The target was a heavy-metal-associated domain-containing protein from Bacteroidota.

Target sequence: MKKLLILLLIGLGSMTTNAQTDKSPLEGKITIEVDGLACPYCAYGLEKNLKEIDGVEGIEIVINEGTALLTIAKGKQISENTVREKIKEAGFTPGTIKKESDE

Starting nanobody, numbered sequentially along the chain: EVQLVESGGGLVQPGGSLRLSCTTSTSDIPFDIMGWYRQAPGKQRELVASITIGGRTKYADSMKGRFTISRDNARNTVFLEMNNLTTEDTAVYYCNAILRLSSITKLSYWGQGTQVTVSS

A model of the two together, with the target as the first chain:
């Protein structure tokens, strides 16, 4: 039995463990409720934090509906917890996340 | 808080005309794009026309020069002149204003909509 096959199996097993403890990863287009959006200047901090997420290629913030639409690049996935944390860090309260498939 | 208020909707006969207007509650924000969307019952909201702050226009293919969009930048107001209306134009018409923050980020504002009904 070749040592090379054992190393490949060990490496694959380590990567899958982190994905099982979180909510399903986000992909495609998602809509997020964001409480506290009141003015365009307030949204600037939200935009800055959401842009930091690897895989986000488009952001639309609908101020008078209190929602953010994220477009996630093909082949990329992002964690729901990461999105929620970035919204909180910007001073807002994240609400329901809707995925494109749920609509 | 920025509000968009539509007016000019109503009931009109086929072949008739309407002029929609949308005012914003502030002149302090130079919106990059203003436009009109519509949504018929059971259908998705679709673009009707948009106009940039520089006056460049875009129309959905189905409008075929029957509709004309214009804006008054000093008053942050956008207009839609609709001619030769048919029953297929019956929908709620929504005003939209967009401020671009970056190449990937935009802020959007929507009005509550104004009903346009074309029937004999």
């Amino acid at each position: 039995m070749k040592k090379l096959l054992i190393l490949l199996l060990i490496g694959l097993g380590s990567m899958t463990t982190n994905a099982q403890t979180d909510k399903s990863p986000l992909e495609g287009k998602i809509t997020i409720e964001v409480d506290g959006l009141a003015c365009p200047y307030c949204a600037y901090g939200l935009e800055k934090n959401l842009k930091e997420i690897d895989g986000v290629e488009g952001i639309e913030i609908v101020i008078n509906e209190g929602t953010a639409l994220l477009t996630i690049a093909k082949g990329k996935q992002i964690s729901e917890n990461t999105v929620r944390e970035k919204i909180k860090e910007a001073g807002f309260t994240p609400g329901t996340i809707k995925k494109e498939s749920d609509e | 808080e920025v509000q968009l208020v539509e007016s000019g909707g109503g009931l009109v006969q086929p072949g008739g005309s309407l002029r929609l207007s949308c005012t914003t509650s502030t002149s302090d924000i130079p919106f990059d794009i203003m436009g009109w969307y519509r949504q018929a019952p059971g259908k998705q909201r679709e673009l009707v026309a948009s106009i940039t702050i520089g006056g460049r226009t875009k129309y959905a293919d189905s409008m075929k020069g029957r509709f004309t969009i214009s804006r008054d930048n000093a008053r942050n107001t956008v207009f839609l002149e609709m001619n030769n209306l048919t029953t297929e134009d019956t929908a709620v018409y929504y005003c939209n204003a967009i401020l671009r923050l970056s190449s990937i980020t935009k802020l959007s504002y929507w009005g509550q909509g104004t009903q346009v009904t074309v029937s004999s």

Every structure and binding outcome described here was predicted by computation, and none was measured.

## Step 1: Ile104→Val

Within the binder's CDR3 loop, the Ile104→Val swap decreased predicted affinity. Like isoleucine, valine lay against the target's Lys51 and Glu57 and kept the backbone hydrogen bonding to Ile59. The shorter side chain may have covered that surface less fully, but the contacts showed no clear cause. The starting design remained the incumbent, the best design so far.

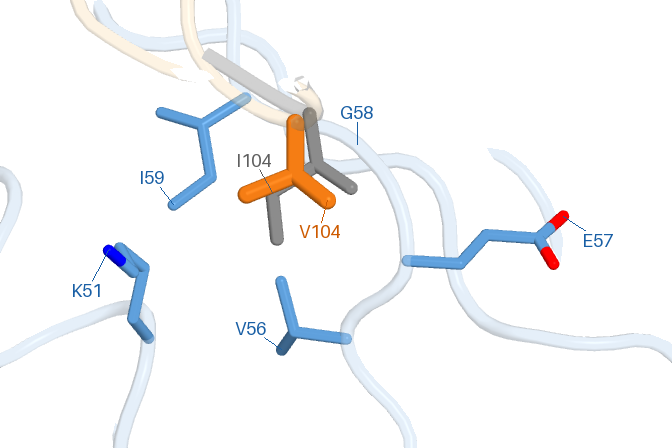
Binder Ile104→Val, with the old side chain gray, the new one orange, and target residues including Lys51, Glu57 and Ile59 blue. These views use one predicted model apiece and draw its polar contacts as dashes; the text counts only contacts that most of the models share.

## Step 2: Gly54→Asp

The Gly54→Asp variant brought no predicted gain or loss, and the incumbent stayed. Neither residue made lasting contact with the target from this CDR2 position, so the added negative charge probably had little to act on.

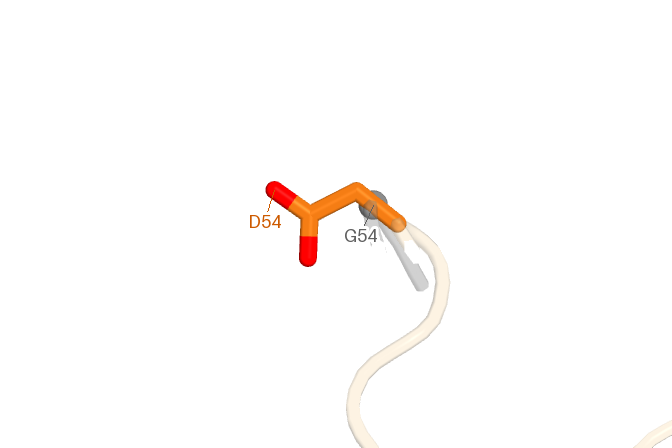
Binder Gly54→Asp, with no target residue near enough to be drawn.

## Step 3: Leu107→Ile

The Leu107→Ile variant's modelled grip was about as tight as before, and the swap was not kept. In CDR3, leucine rested on a hydrophobic patch formed by the target's Pro40, Ala43, Ile61 and Ile63. Isoleucine, which branches closer to the backbone, reached only Pro40 and Ile63, apparently enough to stand in for leucine.

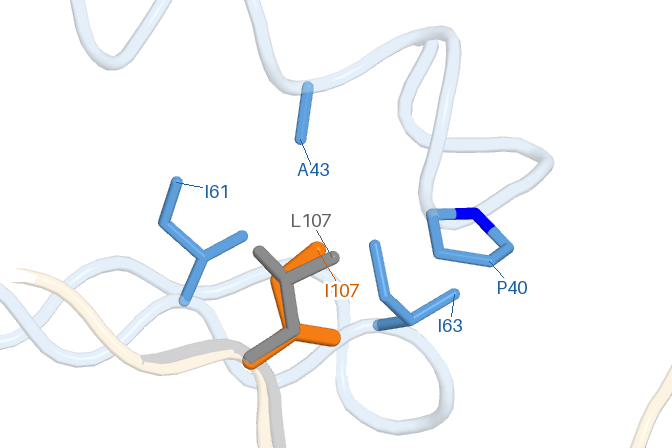
Binder Leu107→Ile with target Pro40, Ala43, Ile61 and Ile63.

## Step 4: Leu101→Tyr

The binder's CDR3 was modified through Leu101→Tyr, and its predicted affinity held steady. Tyrosine met the same target residues as leucine, Tyr44 and Glu47, so the ring found no new partner. Elsewhere, binder Tyr109 gained contact with target Asn64, while binder Leu107 lost target Ala43. The incumbent kept Leu101.

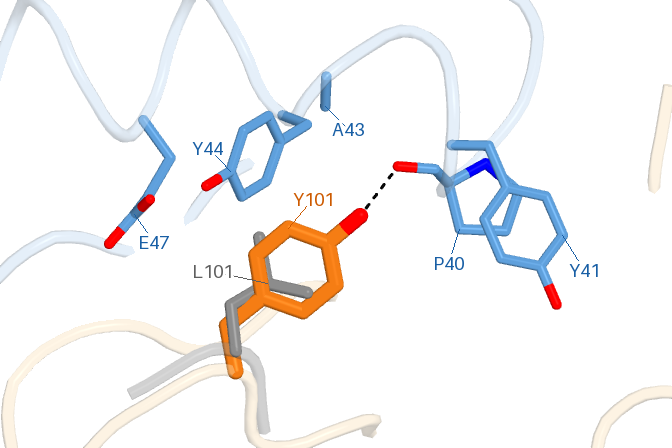
Binder Leu101→Tyr with target residues including Tyr44 and Glu47.

## Step 5: Thr105→Pro

Checked in silico, Thr105→Pro looked like a severe downgrade and was discarded. This CDR3 threonine had hydrogen-bonded to the target's Glu47 and nestled against Glu47 and Ile59. With proline, the binder could not be placed reliably, leaving no new contacts to interpret. Binder residues 104 and 106 both bonded to the target's backbone, and proline, with its rigid ring and missing amide hydrogen, plausibly disrupted that pairing.

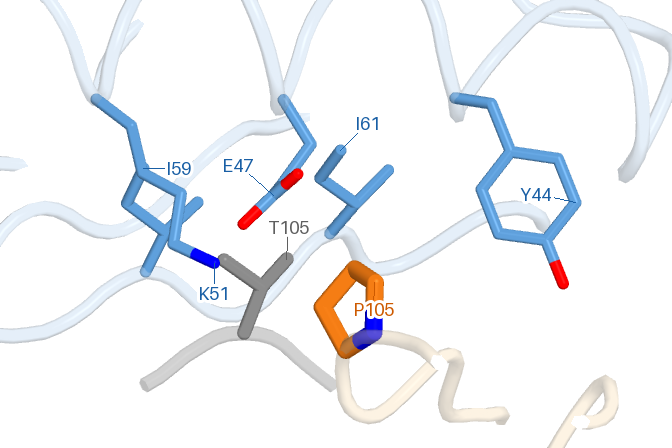
Binder Thr105→Pro with target residues including Glu47, Ile59 and Ile61.

## Step 6: Thr105→Lys

Within the binder, the Thr105→Lys swap sharply decreased predicted affinity, so threonine stayed. Its contacts with target Glu47 and Ile59 again gave way to an uncertain binding arrangement. A lysine near a glutamate can form a salt bridge, but only if the geometry allows it. Here the long side chain may have lacked room, or been repelled by the target's nearby Lys51.

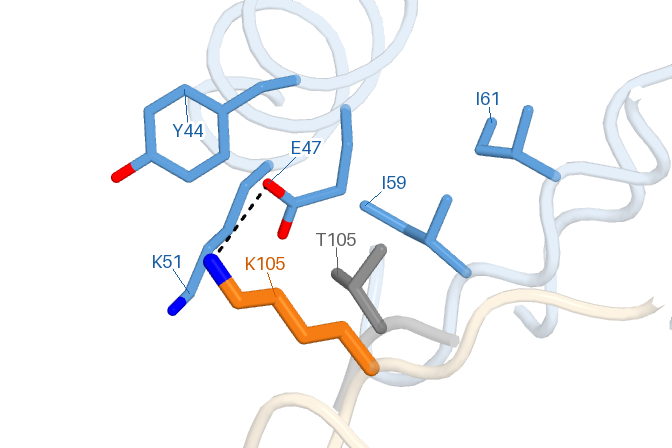
Binder Thr105→Lys with target residues including Glu47, Lys51 and Ile59.

## Step 7: Tyr109→His

The Tyr109→His variant showed neither gain nor loss in predicted binding and was set aside. At this CDR3 position, both rings leaned on the target's Ile63. With only that contact to maintain, the smaller and more polar histidine seemed to serve about equally well.

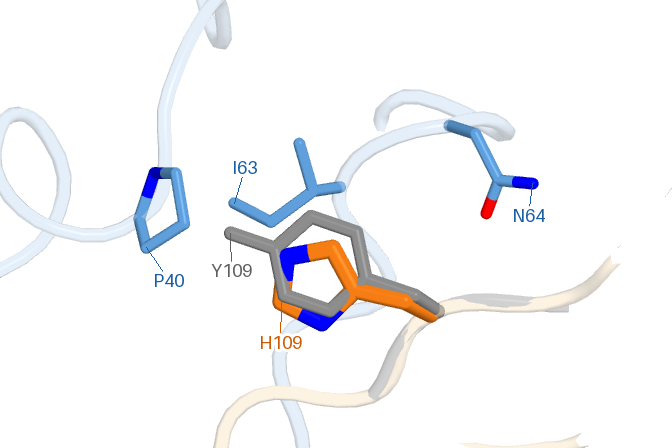
Binder Tyr109→His with target Pro40, Ile63 and Asn64.

## Step 8: Leu99→Phe

The Leu99→Phe variant's computed grip was no tighter or looser than before. This CDR3 leucine only grazed the target's Pro40, and phenylalanine made no consistent contact at all. The extra hydrophobic bulk found nothing to cover, and the starting design was still the incumbent.

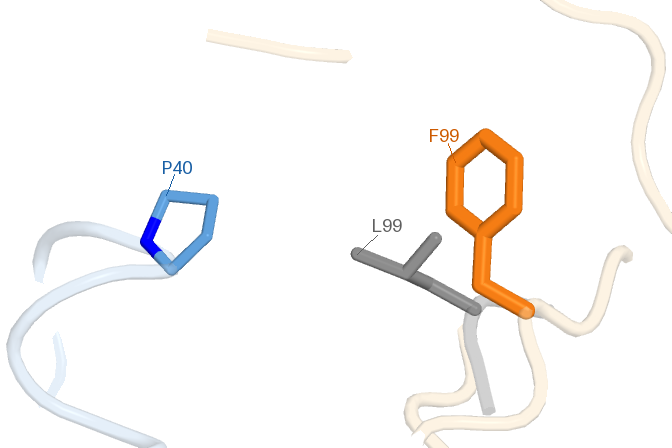
Binder Leu99→Phe with target Pro40.

## Step 9: Leu107→Phe

The binder was modified through Leu107→Phe, and its predicted affinity rose. Phenylalanine retained leucine's contacts with target Pro40, Ala43, Ile61 and Ile63 and also reached Tyr44. The broad, flat ring probably filled this hydrophobic patch better than either leucine or isoleucine.

Other contacts shifted too. Binder Tyr109 picked up target Asn64, while binder Ser102 lost its hydrogen bond to target Glu47 and binder Ile104 lost touch with target Lys51. Despite those losses, this design became the incumbent.

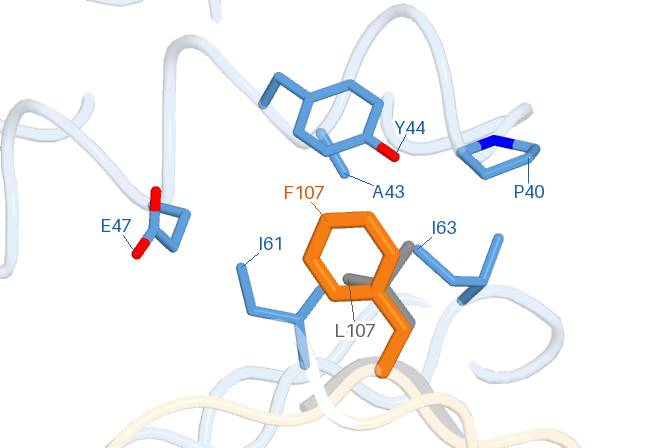
Binder Leu107→Phe with target residues including Pro40, Ala43, Tyr44, Ile61 and Ile63.

## Step 10: Thr105→Ala

Checked in silico, Thr105→Ala looked like a wash and was not carried forward. Alanine still touched target Glu47 but gave up the hydrogen bond to it and the contact with Ile59, while binder Ile104 regained target Lys51. Threonine's hydroxyl therefore seemed dispensable, suggesting that proline and lysine had suffered mainly for what they introduced.

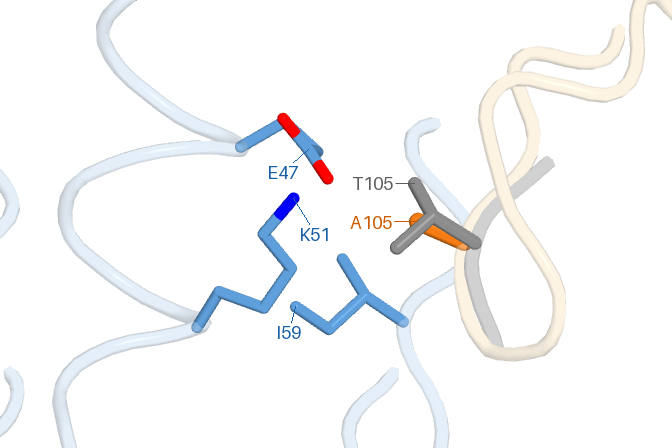
Binder Thr105→Ala with target Glu47, Lys51 and Ile59.

## Step 11: Ser102→Phe, Thr105→Met and Ser108→Leu

Within CDR3, the combined Ser102→Phe, Thr105→Met and Ser108→Leu swaps decreased predicted affinity, and none was kept. Where Ser102 had only brushed target Lys51, Phe102 lay across Ala43, Tyr44 and Glu47. Met105 added target Leu46 and Ile61 to threonine's partners and hydrogen-bonded to Glu47 through its backbone. Leu108 kept the backbone bonds to target Ile61 and Ile63 and gained Val62, but lost serine's hydrogen bond to Glu60.

Around them, binder Leu101 moved from target Tyr44 and Glu47 to Pro40 and Tyr41, binder Leu99 settled onto Pro40, and binder Ile104 lost target Glu57. The larger side chains may have won their contacts by pushing the loop out of a better arrangement, though no single swap could be blamed.

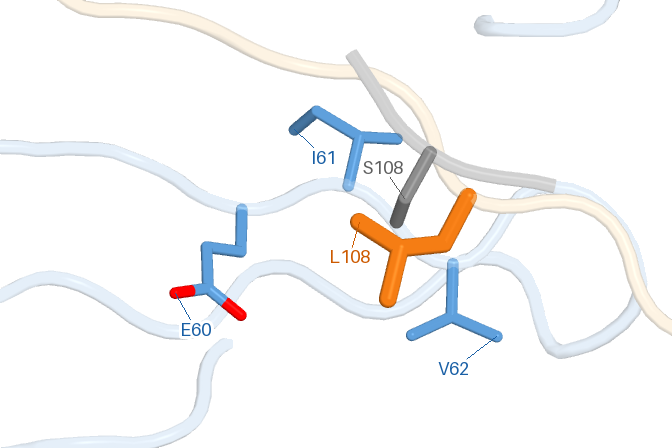
Binder Ser108→Leu with target Glu60, Ile61 and Val62.

## Step 12: Leu99→Gln

The Leu99→Gln variant was a keeper, predicted to bind the target better. In the incumbent, leucine had no persistent target contact, and glutamine only skimmed the target's Pro40, so the contacts did not explain the gain. A polar side chain may simply have suited the edge of the interface better than leucine or phenylalanine. The new incumbent carried Gln99 and Phe107.

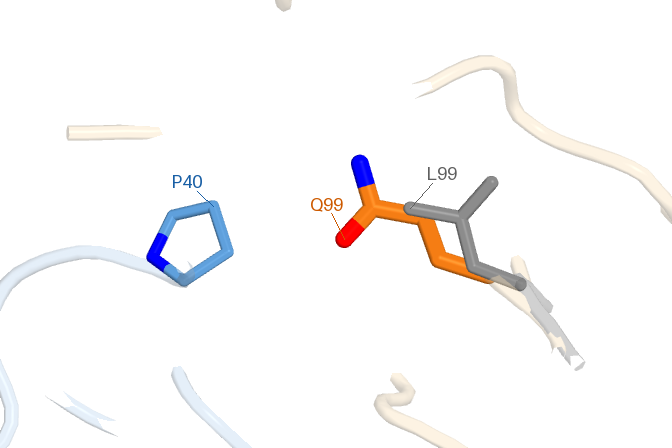
Binder Leu99→Gln with target Pro40.

## Step 13: Phe107→Leu

The Phe107→Leu variant's modelled grip was looser than before. The restored leucine held target Pro40, Ile61 and Ile63 but missed Ala43 and Tyr44, and binder Tyr109 lost target Asn64. This reversal supported the reading of step 9, that the ring both covered the patch and helped position its neighbour. Phe107 stayed.

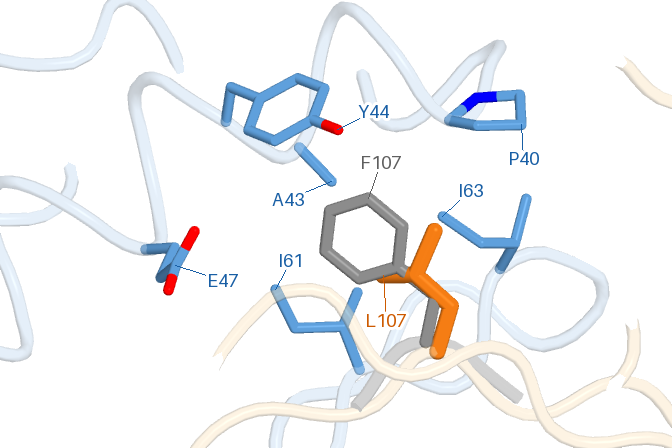
Binder Phe107→Leu with target residues including Pro40, Ala43, Tyr44, Ile61 and Ile63.

## Step 14: Lys106→Asn

The binder's CDR3 was modified through Lys106→Asn, and its computed affinity held steady. Asparagine lost lysine's salt bridge and packing with target Glu60 but preserved the backbone hydrogen bonds to Ile59 and Ile61. Surface salt bridges often contribute little because water competes for both charges, so the backbone probably mattered more here. The incumbent retained Lys106.

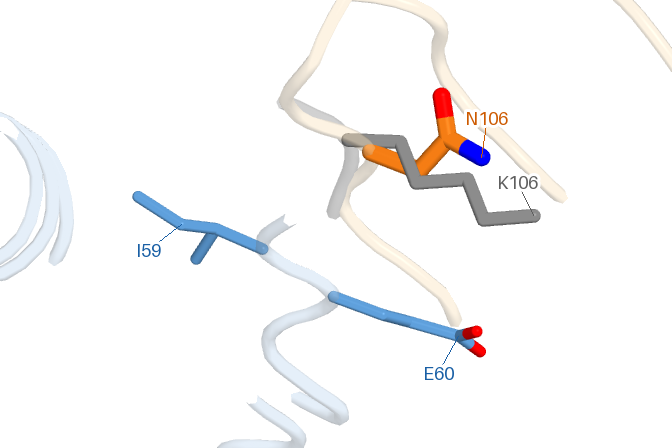
Binder Lys106→Asn with target Ile59 and Glu60.

## Step 15: Arg100→Lys

Checked in silico, Arg100→Lys appeared to make little difference, and arginine stayed. Although this position lay within CDR3, neither side chain engaged the target steadily, and the swap preserved the positive charge.

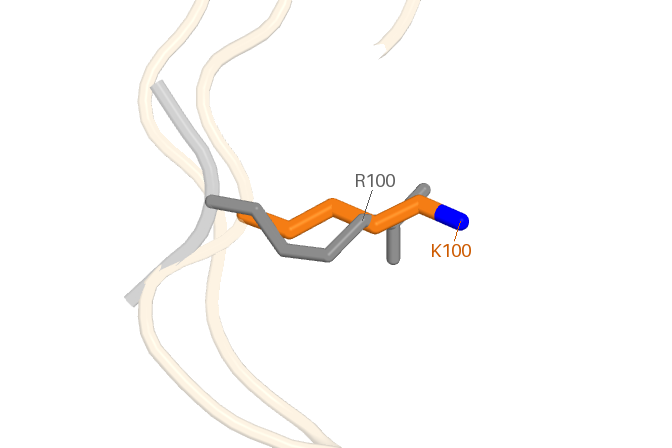
Binder Arg100→Lys, with no target residue near enough to be drawn.

## Step 16: Tyr109→His

Within the binder, the Tyr109→His swap greatly decreased predicted affinity and was rejected. Tyrosine now touched both Ile63 and Asn64 on the target, whereas histidine reached only Ile63. A new salt bridge from binder Arg45 to target Glu65, and contact between binder Ser108 and target Val62, did not compensate.

The same swap had been neutral in step 7, before Phe107 and Gln99, when tyrosine had no Asn64 contact to lose. That difference may explain part of the drop, and it showed how a swap's effect could depend on the surrounding sequence.

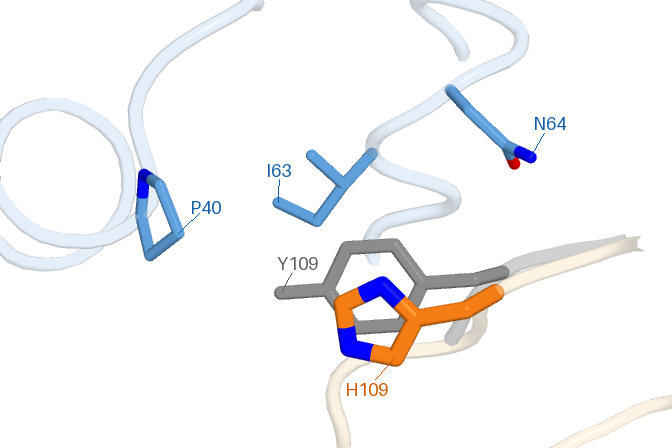
Binder Tyr109→His with target Pro40, Ile63 and Asn64.

## Step 17: Gly54→Asp, Thr105→Ala and Tyr109→Trp

The variant combining Gly54→Asp, Thr105→Ala and Tyr109→Trp was a keeper, expected to bind better, and it became the incumbent. Asp54, like glycine, had no regular target partner. Ala105 stayed against target Glu47, without threonine's hydrogen bond or its Ile59 contact. Trp109 kept target Ile63 and Asn64 and extended its larger ring system to Pro40.

Tryptophan was a plausible source of the gain, since the other swaps had each been neutral alone. Those tests used earlier incumbents, however, and tryptophan was never tried separately, so the credit belonged to the combination.

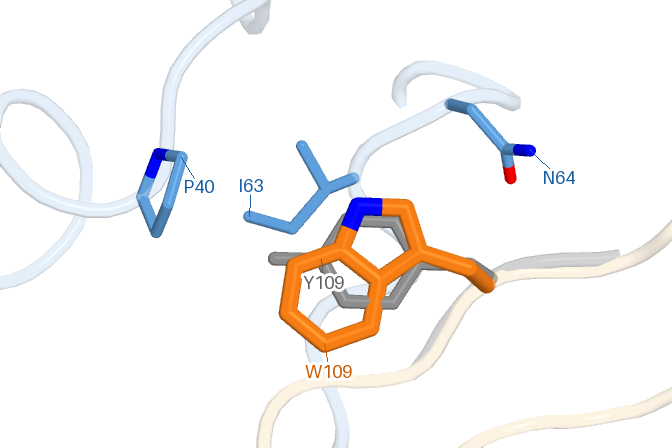
Binder Tyr109→Trp with target Pro40, Ile63 and Asn64.

## The resulting design

The best design overall came from step 17 and carried Gly54→Asp, Leu99→Gln, Thr105→Ala, Leu107→Phe and Tyr109→Trp. It was predicted to bind far better than the starting nanobody, with a confidently modelled interface.

Final sequence: EVQLVESGGGLVQPGGSLRLSCTTSTSDIPFDIMGWYRQAPGKQRELVASITIDGRTKYADSMKGRFTISRDNARNTVFLEMNNLTTEDTAVYYCNAIQRLSSIAKFSWWGQGTQVTVSS

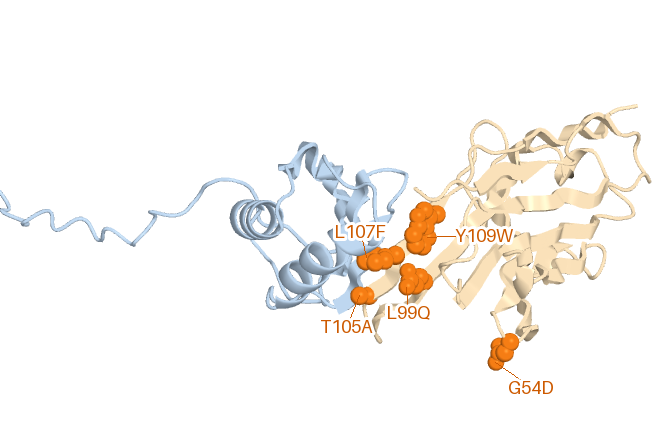
The whole final complex, with the target pale blue, the binder pale orange, and side chains that differ from the start as orange spheres.

The predictions favored a binder whose CDR3 ran alongside a target strand, with binder residues 104, 106 and 108 hydrogen-bonded to the backbone of target Ile59, Ile61 and Ile63. On either side, binder Leu101 rested on target Tyr44 and Glu47, and framework Trp110 met target Asn64 and Glu65.

Among binder side chains, they favored phenylalanine at 107 for the hydrophobic patch and a large aromatic at 109 against target Ile63 and Asn64. They preferred isoleucine to valine at 104, a small residue such as threonine or alanine at 105, and, for unclear reasons, glutamine at 99. The swaps tried at 54, 100, 101 and 106 mattered little alone. The predictions argued against proline or lysine at 105, histidine at 109 once Phe107 and Gln99 were present, and bulky hydrophobic residues placed at 102, 105 and 108 all at once.